Fitting a nanobody to a ubiquitin-like domain

Exposed beta strands pose an awkward chemical problem: a binder must cover their nonpolar side chains without crowding them or cutting polar groups off from water and leaving them unpaired. In the ubiquitin-like domain of Arabidopsis thaliana phosphatidylinositol 4-kinase gamma 4, such strands lay beside a helix bearing tyrosine and arginines. Every structure and binding effect described here was computed, not measured.

Target: TIMIYLTLPGSVIPMRVLESDSIESVKLRIQSYRGFVVRNQKLVFGGRELARSNSNMRDYGVSEGNILHLVLKLSDLQ

Starting nanobody: EVQLLESGGGEVQPGGSLRLSCAASGFTFSDSVMSWYRQAPGKQREWVSTILIGGQAVYAESVKGRFTISRDNAKNTLYLQMSSLRAEDTAVYYCAKYIFINGDGVDGDIAYWGQGTLVTVKP

Structure prediction before any mutation:
Amino acid sequence: TIMIYLTLPGSVIPMRVLESDSIESVKLRIQSYRGFVVRNQKLVFGGRELARSNSNMRDYGVSEGNILHLVLKLSDLQ
Amino acid sequence: EVQLLESGGGEVQPGGSLRLSCAASGFTFSDSVMSWYRQAPGKQREWVSTILIGGQAVYAESVKGRFTISRDNAKNTLYLQMSSLRAEDTAVYYCAKYIFINGDGVDGDIAYWGQGTLVTVKP
């Protein structure tokens, strides 16, 4: 596993992931523990959105100790 | 068995400086993500800063540029250097340790808190 850090306004969430974990699987884990719906989550690394949900951490060059920004979108759905 | 003991609080004039310390025991300090939080009377506890395992620091916008978090792994001690203090910084400051449950690192839980140290910035 590798340790990554998700930054939010007012918080930092450390997270252990596999380099082979998909973007979608990471977002699902965030939903499970924090309640943020997957479609409302935008992950940003190095100024680039990790938009391809079936790609993995390694595909985007995410590695040990990296800081990702978690941006929460407003949604018309609850 | 995890223990966190804050110290260094006190009264200070606006614009002054203080250094807070948090003595840690009962866990492998160097492998831990550590944070400072604060709570002003009548308000919810507020995140101040977090230091990552590799030594990188993240700050709340309200303290950025004025506060510096650091750690000394040889002494098992977390620090918060506060400068340019303002009345709004008056609060009890808490040292906090993050935990991970079964490798599920997104739990967001601060499971261990110190007793706190009071910082009062005079009006």

Numbering ran sequentially along each chain, not by an antibody scheme. Each mutant was made from the template, the best design so far, initially the starting nanobody.

The first mutant combined I to L at position 101 with G to S at position 105, and of the two designs, the template was the better predicted binder. In CDR3, I101 had lacked steady contact and G105 had grazed target R16 and R29. The mutant could not be placed reliably, and those sparse contacts did not explain why.

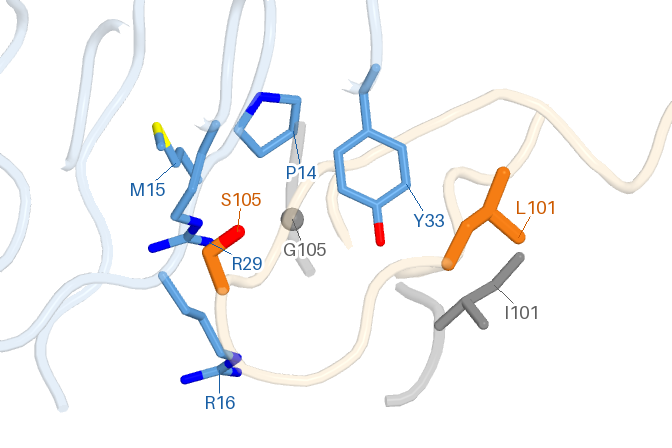
I to L at 101 and G to S at 105, overlaid on the template pose (old side chains gray, new orange), with target P14, M15, R16, R29 and Y33 in blue. Dashes in these pictures mark polar contacts in a single prediction; the text goes by what most predictions agree on, which may be fewer bonds.

Y to W at position 98 weakened predicted binding. Binder Y98 had rested on target P14, as aromatic rings often do on proline. No dependable complex emerged with tryptophan, whose larger ring may not have fitted.

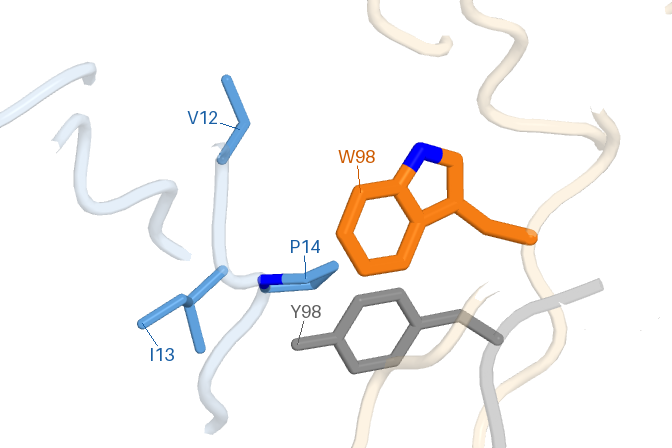
Y to W at 98, with target V12, I13 and P14.

The binder was next modified by V to Y at position 33, and its computed affinity fell. This CDR1 valine had nestled against target Y5 and P14. Tyrosine left the binding arrangement uncertain, perhaps by crowding those rings.

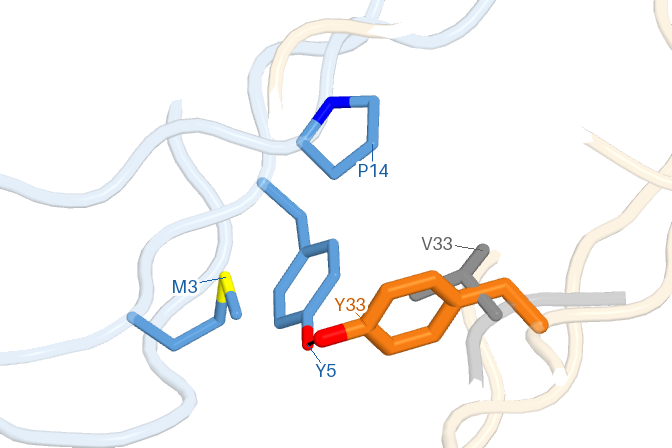
V to Y at 33, with target M3, Y5 and P14.

With L to F at position 52 and F to G at position 100, modelled binding strength was lower than the template's. L52 in CDR2 had met target Y5 and I67, while F100 in CDR3 had covered target M3 and P14. No clear placement remained, and either added bulk or lost nonpolar surface could have been responsible.

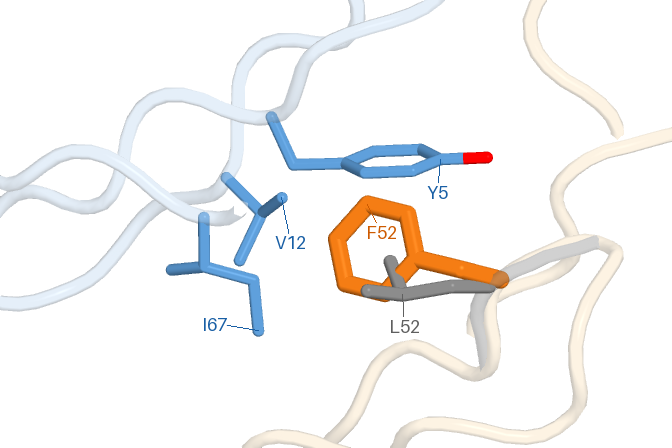
L to F at 52, overlaid on the template pose, with target Y5, V12 and I67.

A mutant repeating both mutations, plus G to S at position 105 and D to R at position 107, was expected to bind less tightly than the template. Binder D107 had lain against target Y33. Reversing its charge and adding serine nearby did not restore a credible complex.

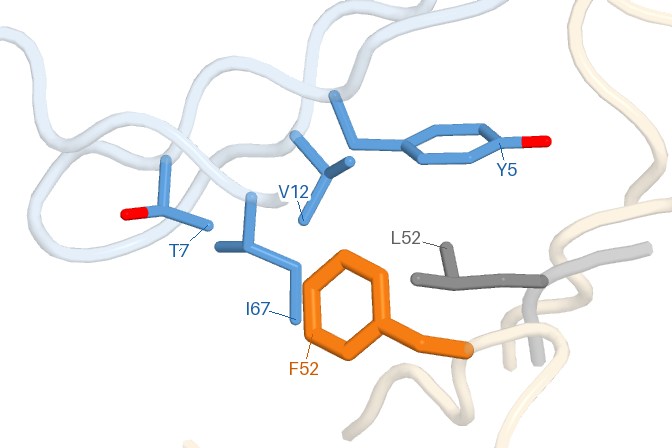
L to F at 52, with target Y5, T7, V12 and I67.

Between the template and a mutant with I to L at position 53, Y to E at position 98, F to M at position 100 and V to D at position 106, the better predicted binder was the mutant, which became the template. The nanobody shifted. Where its I53 had brushed target M3 and Y5, L53 made a backbone hydrogen bond to Y5. Binder E98 kept the contact with target P14, and M100 reached target R16 as well as M3 and P14. Position 106 exchanged faint contacts with target P14, M15 and R29 for one with Y33.

The unmutated binder I101 now lay against target I13 and M15 and formed a backbone-to-backbone hydrogen bond with P14. Binder V33 lost target Y5, and binder D107 lost target Y33. The new bonding and burial plausibly outweighed those losses, though no single mutation could be credited.

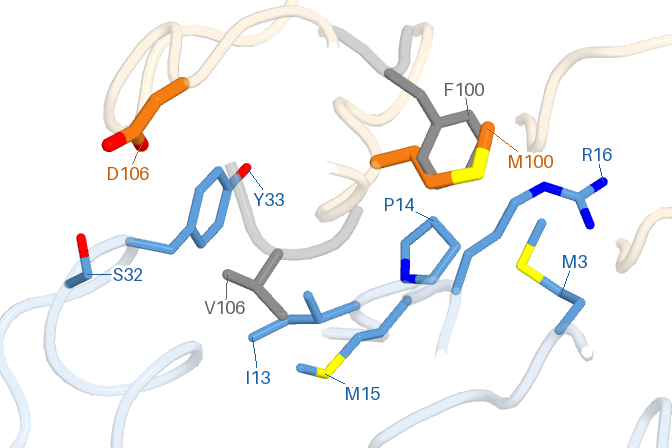
F to M at 100 and V to D at 106, with target M3, I13, P14, M15, R16 and Y33.

Together, V to Y at position 33, N to M at position 102, D to W at position 106 and G to W at position 108 greatly weakened predicted binding. Of the replaced residues, only V33 had made firm contact, with target P14. The mutant had no reliable placement, and tyrosine, already unfavorable alone, was a reasonable suspect.

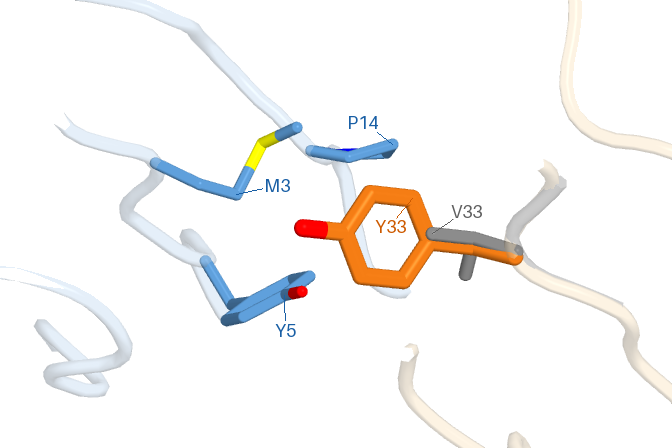
V to Y at 33, overlaid on the template pose, with target M3, Y5 and P14.

Through M to I at position 100 and G to W at position 108, computed affinity rose, and both were carried forward. Binder I100 kept target M3 and P14 but traded R16 for M15, a more natural partner for a hydrocarbon side chain. Binder V58 also settled against target V12. Position 108 had no steady contact before or after, although an indirect contribution remained possible.

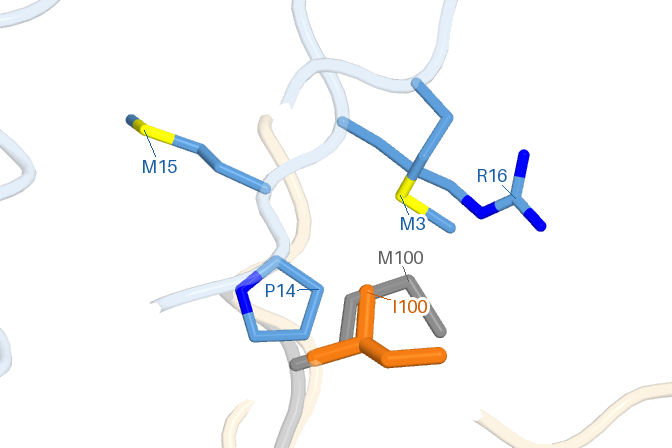
M to I at 100, with target M3, P14, M15 and R16.

For L to G at position 53, modelled binding strength was below the template's. The backbone hydrogen bond to target Y5 survived, so the contacts offered no explanation. Glycine may have made CDR2 more flexible and costlier to order.

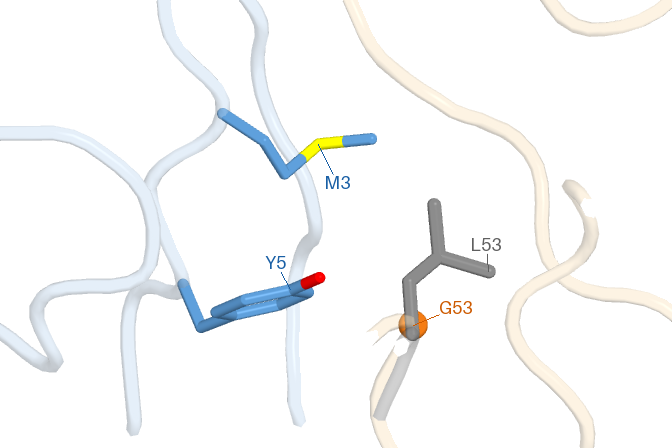
L to G at 53, with target M3 and Y5.

The mutant with V to I at position 33 and L to F at position 52 was expected to bind far less tightly than the template. Binder V33 had sat on target P14, and L52 on target Y5 and I67. Both stayed nonpolar but grew, and the lack of a convincing complex suggested little spare room.

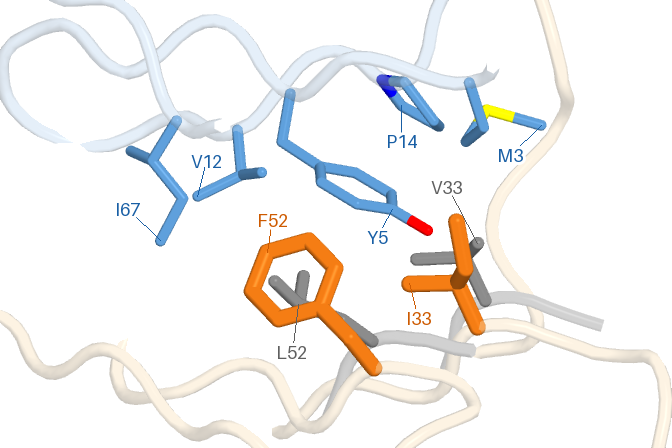
V to I at 33 and L to F at 52, with target Y5, P14 and I67.

Against a mutant with L to V at position 53 and I to S at position 101, the template was by far the better predicted binder. Binder L53 had hydrogen bonded to target Y5, while I101 had touched target I13, M15 and Y33 and paired its backbone with those of P14 and R16. The mutant's placement was unresolved. Small, polar serine probably could not replace that packing, though valine may also have hurt.

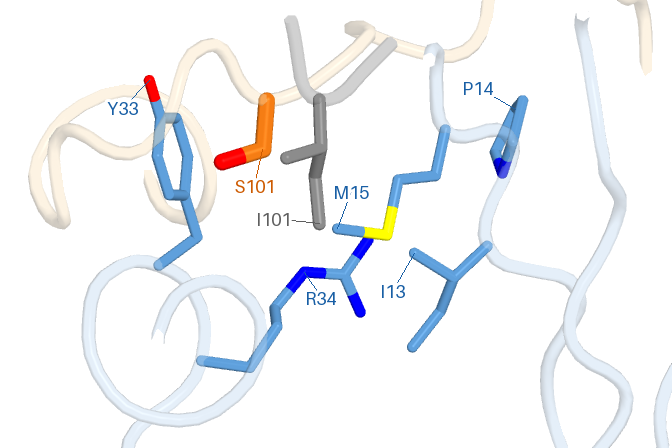
I to S at 101, overlaid on the template pose, with target I13, P14, M15, Y33 and R34.

I to V at position 100 with I to F at position 101 weakened predicted binding. Binder V100 retained target M3 and P14 but exchanged M15 for R16. Binder F101 preserved the backbone bonds and the contacts with target M15 and Y33, but met R29 instead of I13. Each thus swapped a nonpolar neighbor for arginine, possibly a poorer match.

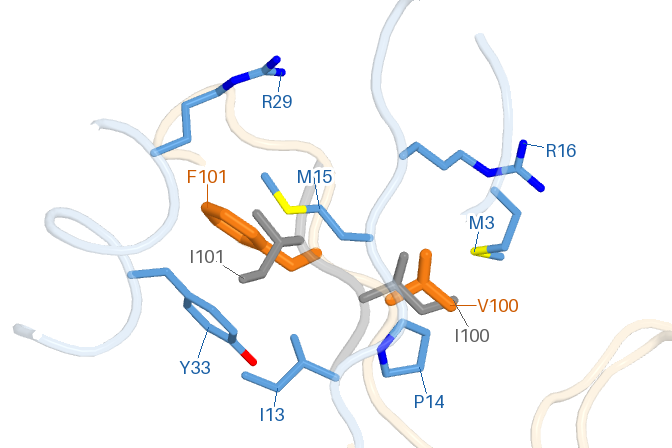
I to V at 100 and I to F at 101, with target M3, I13, P14, M15, R16, R29 and Y33.

When the binder was modified by G to Y at position 105, its computed affinity held about steady, and the template was retained. Glycine had made no lasting contact, and tyrosine only skimmed target Y33, presumably burying little surface.

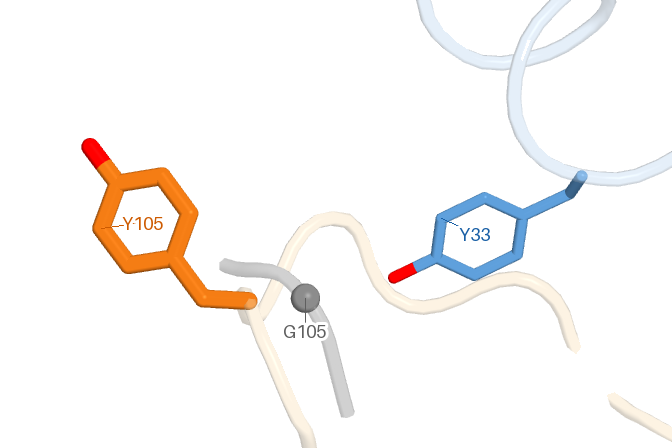
G to Y at 105, with target Y33.

Modelled binding strength for N to F at position 102 was far lower than the template's. Binder N102 had only lightly touched target R16, R29 and Y33, yet phenylalanine left no trustworthy complex. A small polar residue may have suited these neighbors or supported the loop's shape.

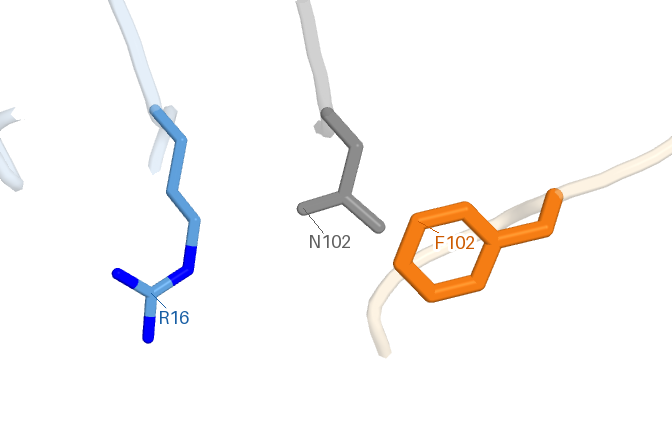
N to F at 102, overlaid on the template pose, with target R16.

Taken alone, I to P at position 100 gave a mutant expected to bind more tightly, and it became the template. Proline kept target M3 and P14 and gave up M15. Elsewhere, binder L53 gained target M3, binder I101 gained target I30, and binder I99 made a backbone hydrogen bond to target R34. Proline restricts backbone rotation and may have held CDR3 in a shape that served its neighbors.

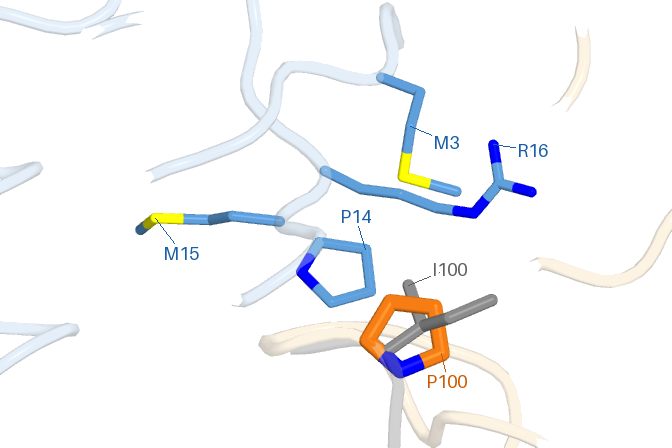
I to P at 100, with target M3, P14, M15 and R16.

Another mutant combined E to F at position 98, I to A at position 99, I to W at position 101 and D to M at position 106, and the template was much the better predicted binder. Binder E98 had touched target P14, I99 had bonded to target R34, I101 had bridged the target's strand and helix, and D106 had lacked a steady partner. No reliable arrangement remained. Tryptophan may have overfilled the space at 101, but its effect was not isolated.

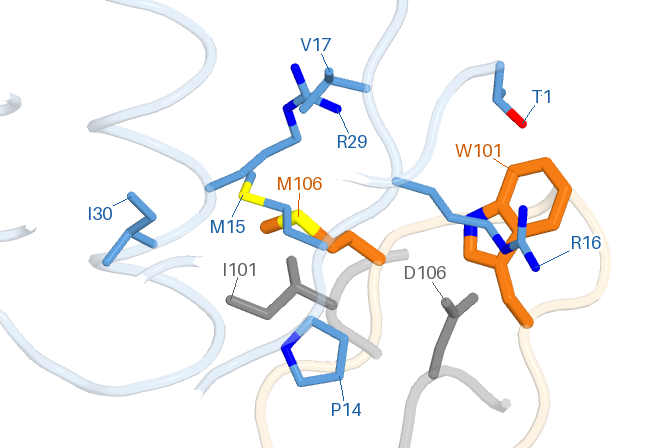
I to W at 101 and D to M at 106, overlaid on the template pose, with target P14, M15, R16, R29 and I30.

The best design overall therefore carried L53, E98, P100, D106 and W108. Its predicted binding was far better than the starting nanobody's, with moderate confidence in the modelled interface.

Final design: EVQLLESGGGEVQPGGSLRLSCAASGFTFSDSVMSWYRQAPGKQREWVSTILLGGQAVYAESVKGRFTISRDNAKNTLYLQMSSLRAEDTAVYYCAKEIPINGDGDDWDIAYWGQGTLVTVKP

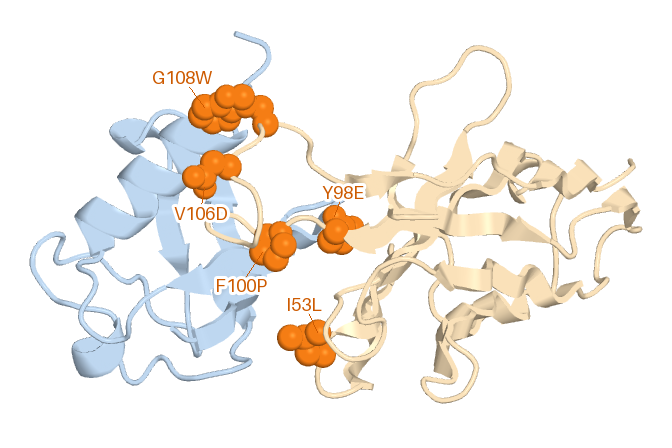
The final complex, with the target pale blue, the binder pale orange and side chains differing from the start as orange spheres.

The predictions favored close, largely nonpolar coverage of the target's strands. Binder W47, T50 and V58, never varied, gathered around target V12. Compact V33 and aliphatic L52 covered target P14, Y5 and I67, while binder L53 met target M3 and bonded to Y5. In CDR3, the favored arrangement placed E98 and a rigid P100 against target P14, with isoleucine at 101 packing between strand and helix and pairing with the target backbone. Binder I99, W108 and I110 engaged the helix at target Y33 and R34.

The predictions disfavored tyrosine at binder position 33, glycine at 53, tryptophan at 98 and phenylalanine in place of the small, polar N102. Combinations that enlarged L52 or replaced I101 also fared poorly. Overall, they favored fitted side chains and backbone hydrogen bonds over extra aromatic bulk at the center of the interface.